The target is the hydrogenase maturation factor HypA from Desulfovibrio.

Target sequence: MHELALAQGMLDIATEELSRHNCKRLTLLRVNVGAMSGVVPECLDFAFSSLVQGTVHEGARLEIVKIPLKLKCICGEEFEADNGPFDLPACPKCGEVIGHRVLAGKEMQVDWIEGE

Starting antibody Fv, numbered sequentially along each chain: VH: DVQLQESGPSLVKPSQTLSLTCSVTGDSVSSGKWSWIRKFPGNRLEYMGYVYLEGLSFYNPSLKSRISITRDTSKNQYYLDLNSVTTEDTATYYCANKDFDYWGQGTLVTVSA VL: DIVLTQSPATLSVTPGNSVSLSCRASQSVSNYLHWYQQKSHESPRLLIKYASTLASGIPSRFSGSGSGTDFTLSINSVETEDFGMYFCQQDYDLLQTFGGGTKLEIK

Co-folded model of the target and the binder:
């Protein structure tokens, strides 16, 4: 599952950082997830919880910050869309649904780590 | 033996997107962390960020609204996109592996009208 | 951000003499401090990792010491090929940072 591999990567980054600081337990991990990243937030949260279950990190909070899709139409109009994967976002100015340049919304970023 | 090679335009106009490619041989971009670093005039080095497995990334907070680092495992390449550039983004850009024991040769990108 | 302060900014030395370059961190980085050399028109080259471990292929005249906030790169009997810029770098934090560099030039 893509979300399980991604959660493992997030935990790898977090635990490496904690180890360097002589911290033993992860308490908070904040990540930015774009609307067009292909990640289902609920699946990511479940995968993360499963990975930390029964470890010293059990109870760590995963904070998922959703980043909206931001597009630039070929006509020049910049617009945000919060569409699902089955909706083609139409330019509000010209109605075009293809050829948009993605300005934001593909993020998969570690933003913040806390531990003790 | 790992080799990295930067490619892309040497001149970019202000407000445009700076786009660079790092081609990797001798190792796979699908595993490990793959970084971009830049050196400004005056010899100041800045860590920009990395891409990790599944497209997971970390970015320097000073750049995070403008930067994207992505990869294409089928081409064994990874990329830097830096949006809305200004003349202050003029620098030599390096790609480097996880431990910084392999660096590309560097590519100078000048941002000028 | 962890600020790394290198001193001196420029060090002029006659080949055969020994030198020490300083890197000071604004907070403890434990031993997560690494040293690089960059000669003109070249990419940075890793010299020392984890404060004191010599990188592969680096001559034994280079050595590193220190931990926490104060670090030293030493070059015993400087050779003409050693001139260039020297940078320290920390990866203690997720946001890695570099020092401002020391220029080693031949007197």
């Amino acid at each position: 599952m893509h979300e399980l591999a991604l959660a493992q990567g997030m935990l790898d980054i977090a635990t490496e950082e904690l180890s360097r600081h002589n911290c033993k337990r992860l308490t908070l991990l904040r990540v930015n997830v774009g609307a067009m990243s292909g990640v289902v937030p609920e699946c990511l949260d479940f995968a993360f919880s499963s990975l930390v279950q029964g470890t010293v990190h059990e109870g760590a909070r995963l904070e998922i910050v959703k980043i909206p899709l931001k597009l630039k139409c070929i006509c020049g109009e910049e617009f945000e869309a919060d569409n699902g994967p089955f909706d083609l976002p139409a330019c509000p100015k010209c109605g075009e649904v293809i050829g948009h340049r993605v300005l934001a919304g593909k993020e998969m970023q570690v933003d913040w780590i806390e531990g003790e | 033996d790992v080799q990295l090679q930067e490619s892309g335009p040497s001149l970019v106009k202000p407000s445009q997107t700076l786009s660079l490619t790092c081609s990797v041989t001798g190792d796979s971009v699908s595993s490990g962390k793959w970084s971009w670093i830049r050196k400004f005039p005056g010899n100041r080095l800045e860590y920009m960020g990395y891409v990790y497995l599944e497209g997971l990334s970390f970015y320097n907070p000073s750049l995070k609204s403008r930067i994207s680092i992505t990869r294409d495992t089928s081409k064994n390449q990874y990329y830097l996109d830096l949006n809305s550039v200004t003349t202050e983004d003029t620098a030599t850009y390096y790609c480097a592996n996880k431990d910084f024991d392999y660096w590309g040769q560097g590519t100078l990108v000048t941002v000028s009208a | 951000d962890i600020v790394l302060t290198q001193s001196p900014a420029t060090l002029s030395v006659t080949p055969g003499n020994s030198v020490s370059l300083s890197c000071r961190a604004s907070q403890s980085v434990s031993n997560y401090l690494h040293w690089y050399q960059q000669k003109s028109h070249e990419s940075p080259r890793l010299l020392i990792k984890y404060a004191s471990t010599l990188a592969s292929g680096i001559p034994s005249r280079f050595s590193g010491s220190g931990s926490g906030t104060d670090f030293t790169l030493s070059i015993n009997s400087v050779e003409t090929e050693d001139f260039g810029m020297y940078f320290c770098q920390q990866d203690y934090d997720l946001l890695q940072t570099f020092g401002g560099g020391t220029k080693l030039e031949i007197k």

All structures and outcomes here are a model's predictions, not laboratory measurements.

The first trial is VH K33R/Y59S. VH K33 forms a salt bridge with target E16, and VH Y59 rests against target Q109. Predicted affinity increases, and this becomes the working design. The arginine keeps the bridge, the serine only grazes Q109, and VH K98 now pairs with E16 too, though near the like-charged target R20. Better charge pairing may explain the gain, but neither change is tested alone.

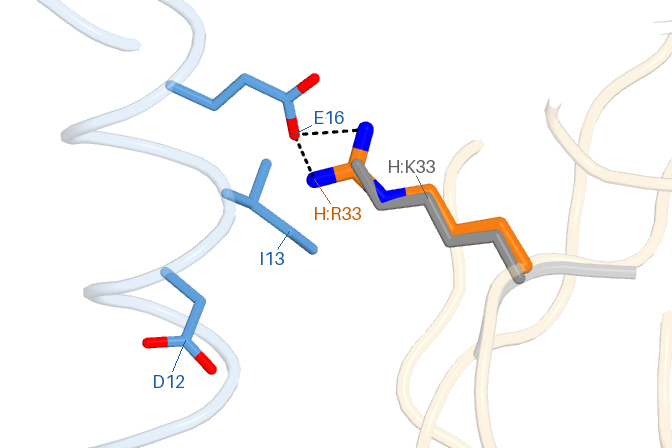
VH K33R near target D12, I13 and E16, with the old side chain in gray, the new one in orange and target residues in blue. The close-ups each come from a single predicted structure, whose polar contacts are dashed; the text goes by what most predictions agree on, which may be fewer bonds.

Next comes VH L53P with VL Y92L. VH L53 touches target G9, while VL Y92 lies against target R20 and H21, hydrogen bonding to H21 through both backbone and side chain. The predicted effect is negative. The leucine loses the side-chain bond, and the proline makes no stable contact. VH Y52 and E54 also lose their hydrogen bonds to target D12 and H2, suggesting that proline distorts CDR-H2.

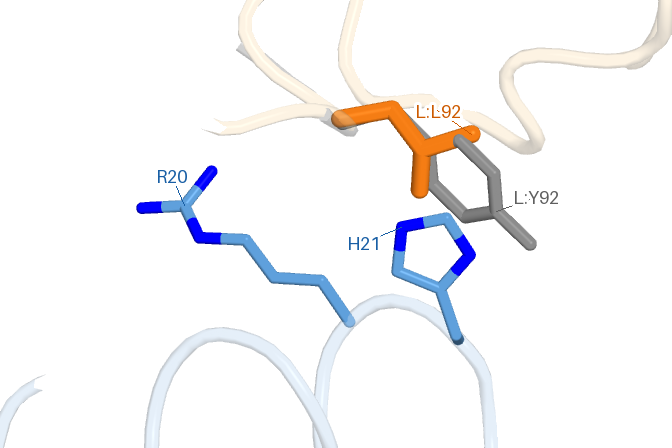
VL Y92L beside target R20 and H21.

VH L56F changes a leucine nestled among target G9, M10, I13, M108 and V110. Computed binding goes down sharply, and the model cannot place the Fv with confidence. This hydrophobic hollow between helix and strand probably has no room for a rigid ring.

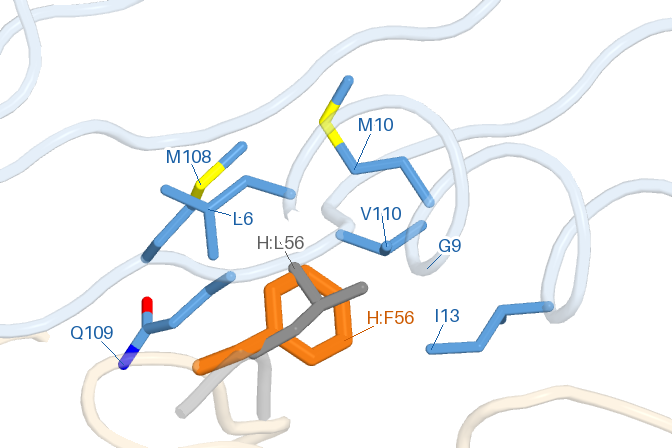
VH L56F among target L6, G9, M10, I13, M108, Q109 and V110.

In VL Y32F/L94Q, the tyrosine lies against target R20 and the leucine's backbone hydrogen bonds to target E17. The pair is inferior by the score. The phenylalanine touches R20 and H21, while the glutamine trades the E17 bond for one to the backbone of target V110. VH L56 loses contact with V110, so the glutamine may be disturbing that hydrophobic site.

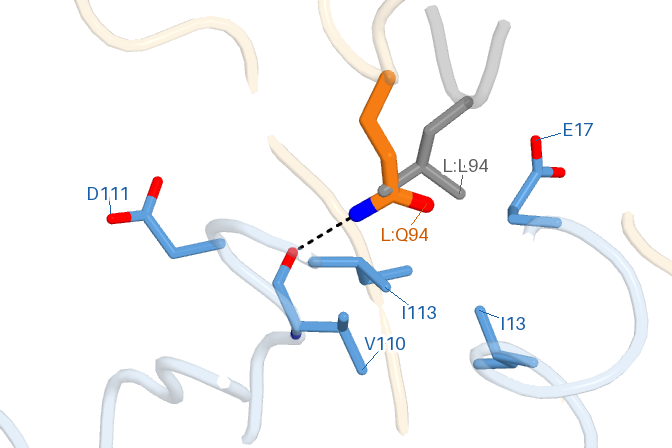
VL L94Q with target I13, E17, V110, D111 and I113.

The next trial combines VH E54Q and VL Y92E. VH E54 hydrogen bonds to target H2 and touches A5 and L6; VL Y92 covers target R20 and H21. Predicted affinity decreases steeply. The glutamine lets go of H2, and the new glutamate holds H21 but no longer packs against R20. Either loss could matter, as could adding an acid beside VL D91 and D93.

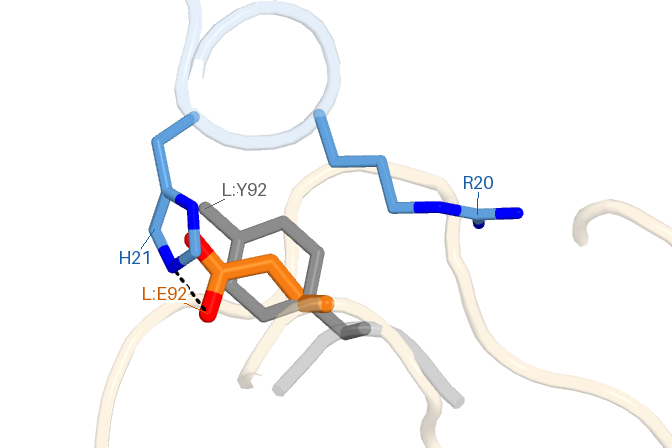
VL Y92E next to target R20 and H21.

VH Y50F/G55N alters a tyrosine touching target I13 and a glycine that brushes target M108. This is computed to be favorable, and both changes join the working design. The phenylalanine stays on I13, the asparagine lightly touches target H2, L6, S37 and M108, and VH R33 gains a bridge to target E17, although VH E54 loses its H2 bond. A ring without a hydroxyl may suit I13 better, but the credit cannot be divided.

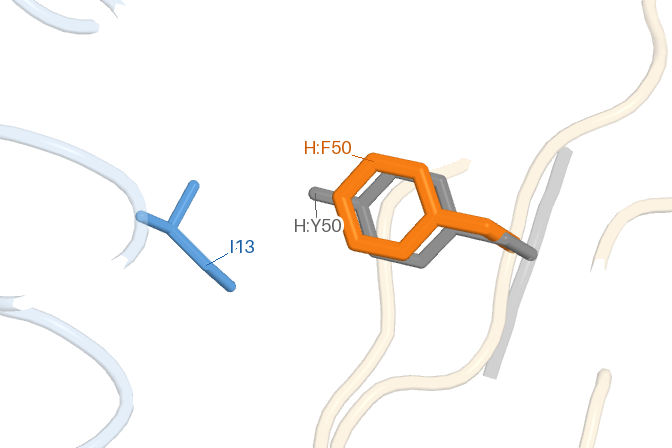
VH Y50F against target I13.

VL D91W replaces an aspartate that holds target R20 by a salt bridge and a backbone hydrogen bond. Computed binding is essentially unchanged, so the aspartate stays. Tryptophan keeps the backbone bond and lies against the arginine, perhaps making up in packing what it loses in charge.

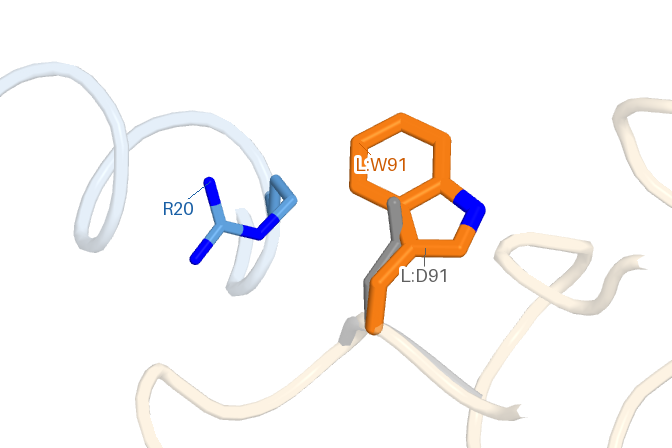
VL D91W beside target R20.

VH L53V shortens a side chain that now rests on target L6. The predicted effect is positive, and the valine is carried forward. It only skims target A5, L6 and G9, but VH E54 recovers its hydrogen bond to H2 and its contact with A5. The smaller residue probably lets its neighbor settle against the helix.

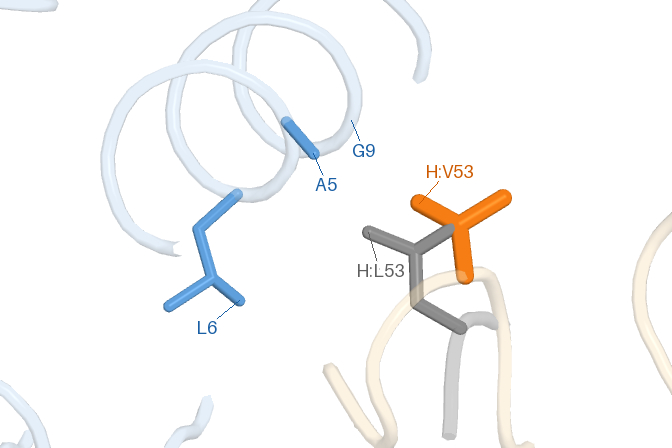
VH L53V near target A5, L6 and G9.

VH L56Y is tried with VL Y32S. The leucine sits among target L6, G9, M10, I13 and M108 through V110, and the tyrosine touches target R20. The result is far inferior by the score, with no reliable placement of the Fv. Since phenylalanine alone had the same effect at VH 56, crowding there seems explanation enough, and the serine's effect is unknown.

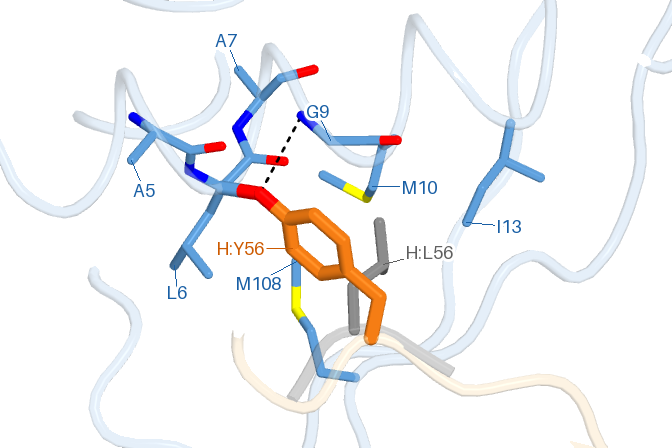
VH L56Y among target A5, L6, A7, G9, M10, I13 and M108.

VH K98R changes the CDR-H3 lysine that pairs with target E16 near R20. Predicted affinity holds level, and the lysine stays. Arginine makes the same bridge and meets the same like charge, so either base appears to serve.

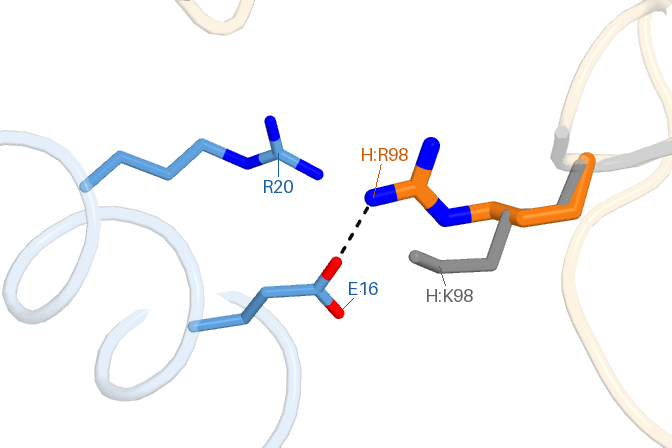
VH K98R with target E16 and R20.

VL D91W/Y92S changes both the aspartate bridged to target R20 and the tyrosine lying on R20 and H21. The predicted effect is neutral, and neither is kept. Tryptophan packs against R20, and serine bonds to R20 and H21 through its backbone. Main-chain bonds may supply much of this loop's grip.

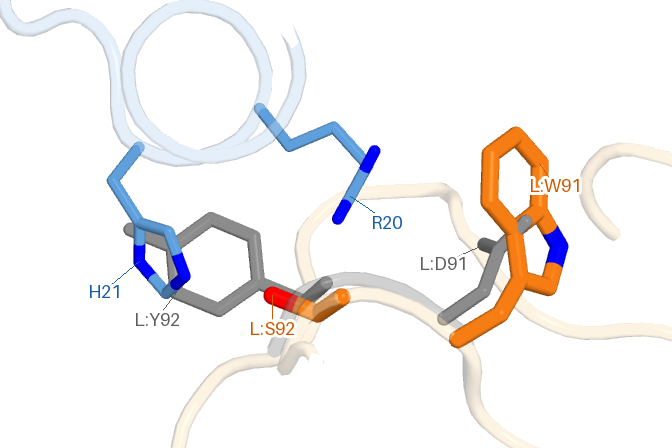
VL D91W/Y92S beside target R20 and H21.

Then comes VH Y52N with VL L94H. The tyrosine covers target G9, D12 and I13 and hydrogen bonds to D12; the leucine touches I13 and bonds to target E17 through its backbone. Computed binding goes down. The histidine keeps those contacts and adds a side-chain bond to E17, whereas the asparagine scarcely reaches I13. Losing the ring from the helix face is the likelier cause.

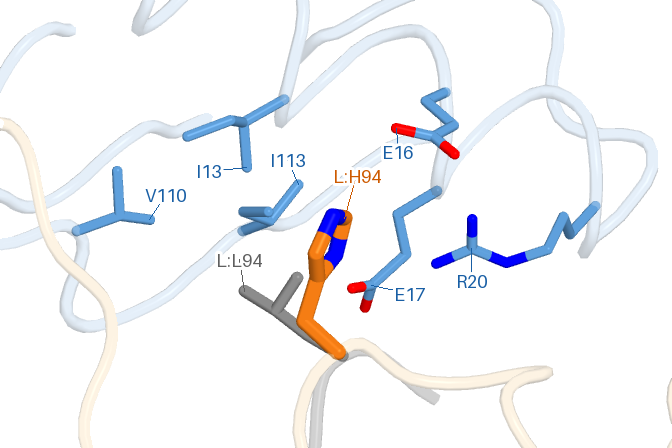
VL L94H with target I13, E16, E17, R20, V110 and I113.

VH R33L/VL L94K replaces an arginine paired with target E16 and a leucine contacting target I13 and E17. The combination is computed to be strongly unfavorable, and the model finds no convincing binding mode. Removing a salt bridge and putting a charge by I13 could both hurt, but no dependable contacts remain to tell them apart.

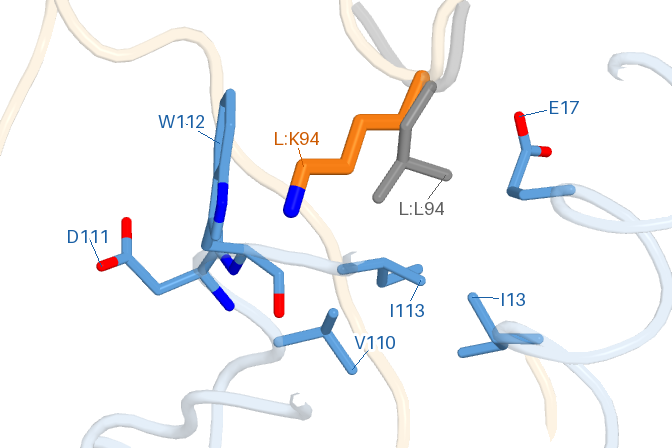
VL L94K, laid onto the earlier design's pose, with target I13, E17, V110, D111, W112 and I113.

VL D91S/Y92H returns to the two residues that hold target R20 and H21. The pair is about equal by the score and is not adopted. The salt bridge goes, but both positions keep their backbone bonds and the histidine packs against H21. Even with a small replacement, the charge at VL 91 looks dispensable.

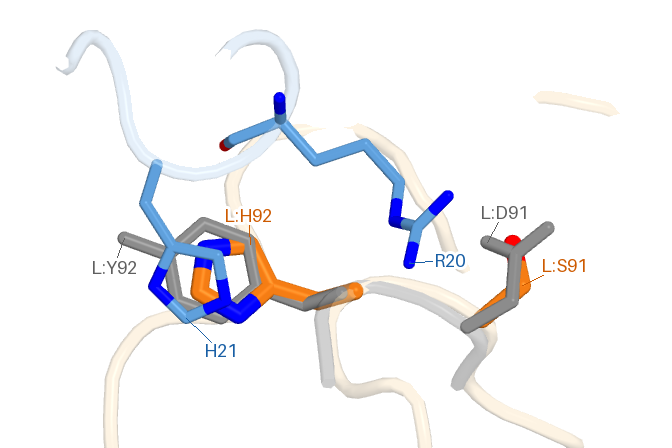
VL D91S/Y92H next to target R20 and H21.

VL Y32F alone removes the hydroxyl from the ring on target R20. Predicted affinity hardly moves, and tyrosine is retained. Phenylalanine touches R20 and H21, so the hydroxyl seems unimportant. That points to VL L94Q as the cause of the earlier paired loss, although the working design has changed since.

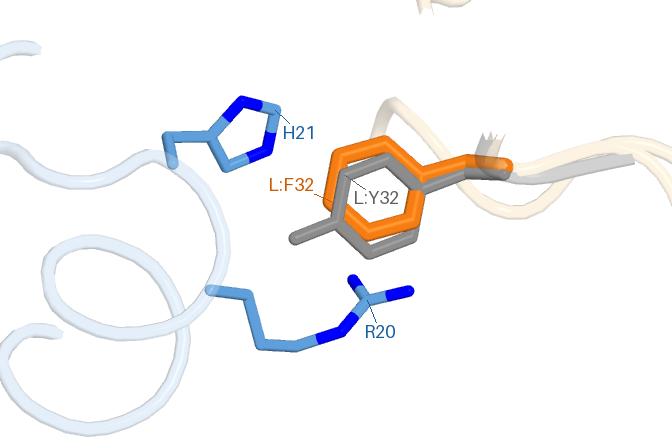
VL Y32F near target R20 and H21, with the old binder laid onto the new pose.

In VH N55E/VL Y92H, the asparagine brushes target M108 and the tyrosine lies on target R20 and H21. The predicted effect is negative. The histidine still bonds to both, and the glutamate remains at the margin of M108, while VH E54 and L56 and VL L94 lose some packing. Because histidine was tolerated with VL D91S, suspicion falls on the new acid beside VH E54, though the contacts give no clear mechanism.

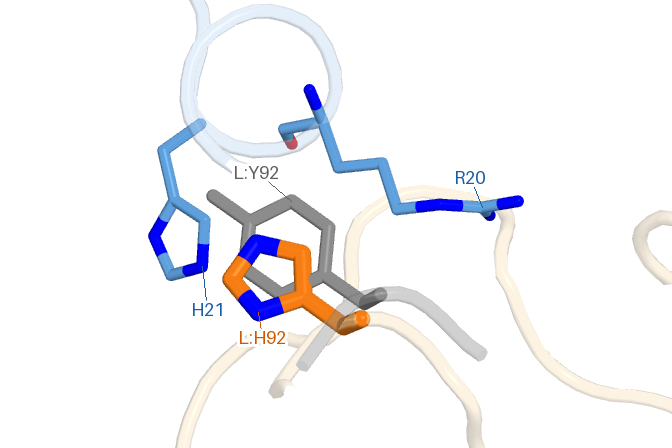
VL Y92H beside target R20 and H21.

VH R33Q/Y52N changes the arginine bridged to target E16 and the tyrosine spanning target G9, D12 and I13. Computed binding goes down a long way. The glutamine finds no lasting partner, and the asparagine again only grazes I13. The drop exceeds that of the other VH Y52N trial, which suggests that the charge at VH 33 matters, though the accompanying changes differ.

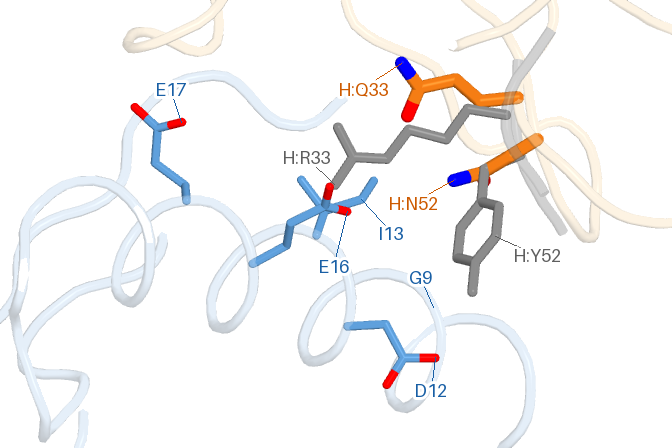
VH R33Q/Y52N with target G9, D12, I13, E16 and E17.

The best design carries VH K33R/Y50F/L53V/G55N/Y59S and the original VL. It is far superior to the start by the score, and its interface is predicted with confidence.

Final sequence: VH: DVQLQESGPSLVKPSQTLSLTCSVTGDSVSSGRWSWIRKFPGNRLEYMGFVYVENLSFSNPSLKSRISITRDTSKNQYYLDLNSVTTEDTATYYCANKDFDYWGQGTLVTVSA VL: DIVLTQSPATLSVTPGNSVSLSCRASQSVSNYLHWYQQKSHESPRLLIKYASTLASGIPSRFSGSGSGTDFTLSINSVETEDFGMYFCQQDYDLLQTFGGGTKLEIK

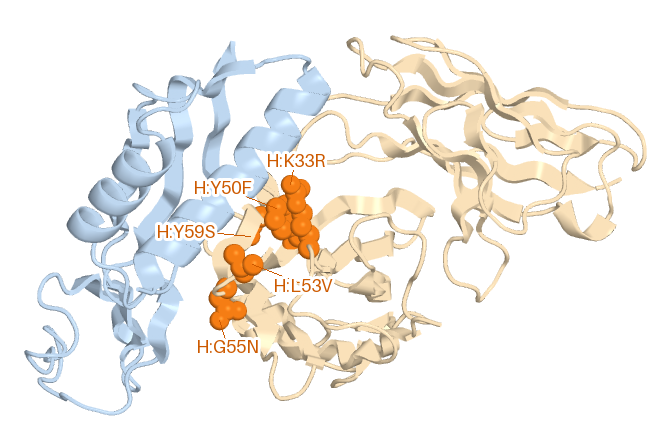
The whole final complex, with the target in pale blue, the binder in pale orange and the side chains that differ from the start as orange spheres.

The predictions favor a binder that fits CDR-H2 closely between the target's first helix and the strand carrying M108 to V110, to which VH S57 pairs by backbone hydrogen bonds. They favor leucine at VH 56 in the hollow by target M10 and I13, aromatic rings at VH 50 and 52 over I13, and a compact valine at VH 53 beside a glutamate at VH 54 that reaches target H2. Target E16 is best met by positive side chains at VH 33 and 98. Around target R20 and H21, the backbone bonds of VL 91 and 92 appear to count for more than their side chains.

The clearest thing to avoid is an aromatic ring at VH 56. On the weaker evidence of paired changes, the predictions also disfavor an uncharged VH 33, a small VH 52, proline at VH 53, glutamine at VH 54, extra acids at VH 55 or VL 92, and polar replacements for VL L94.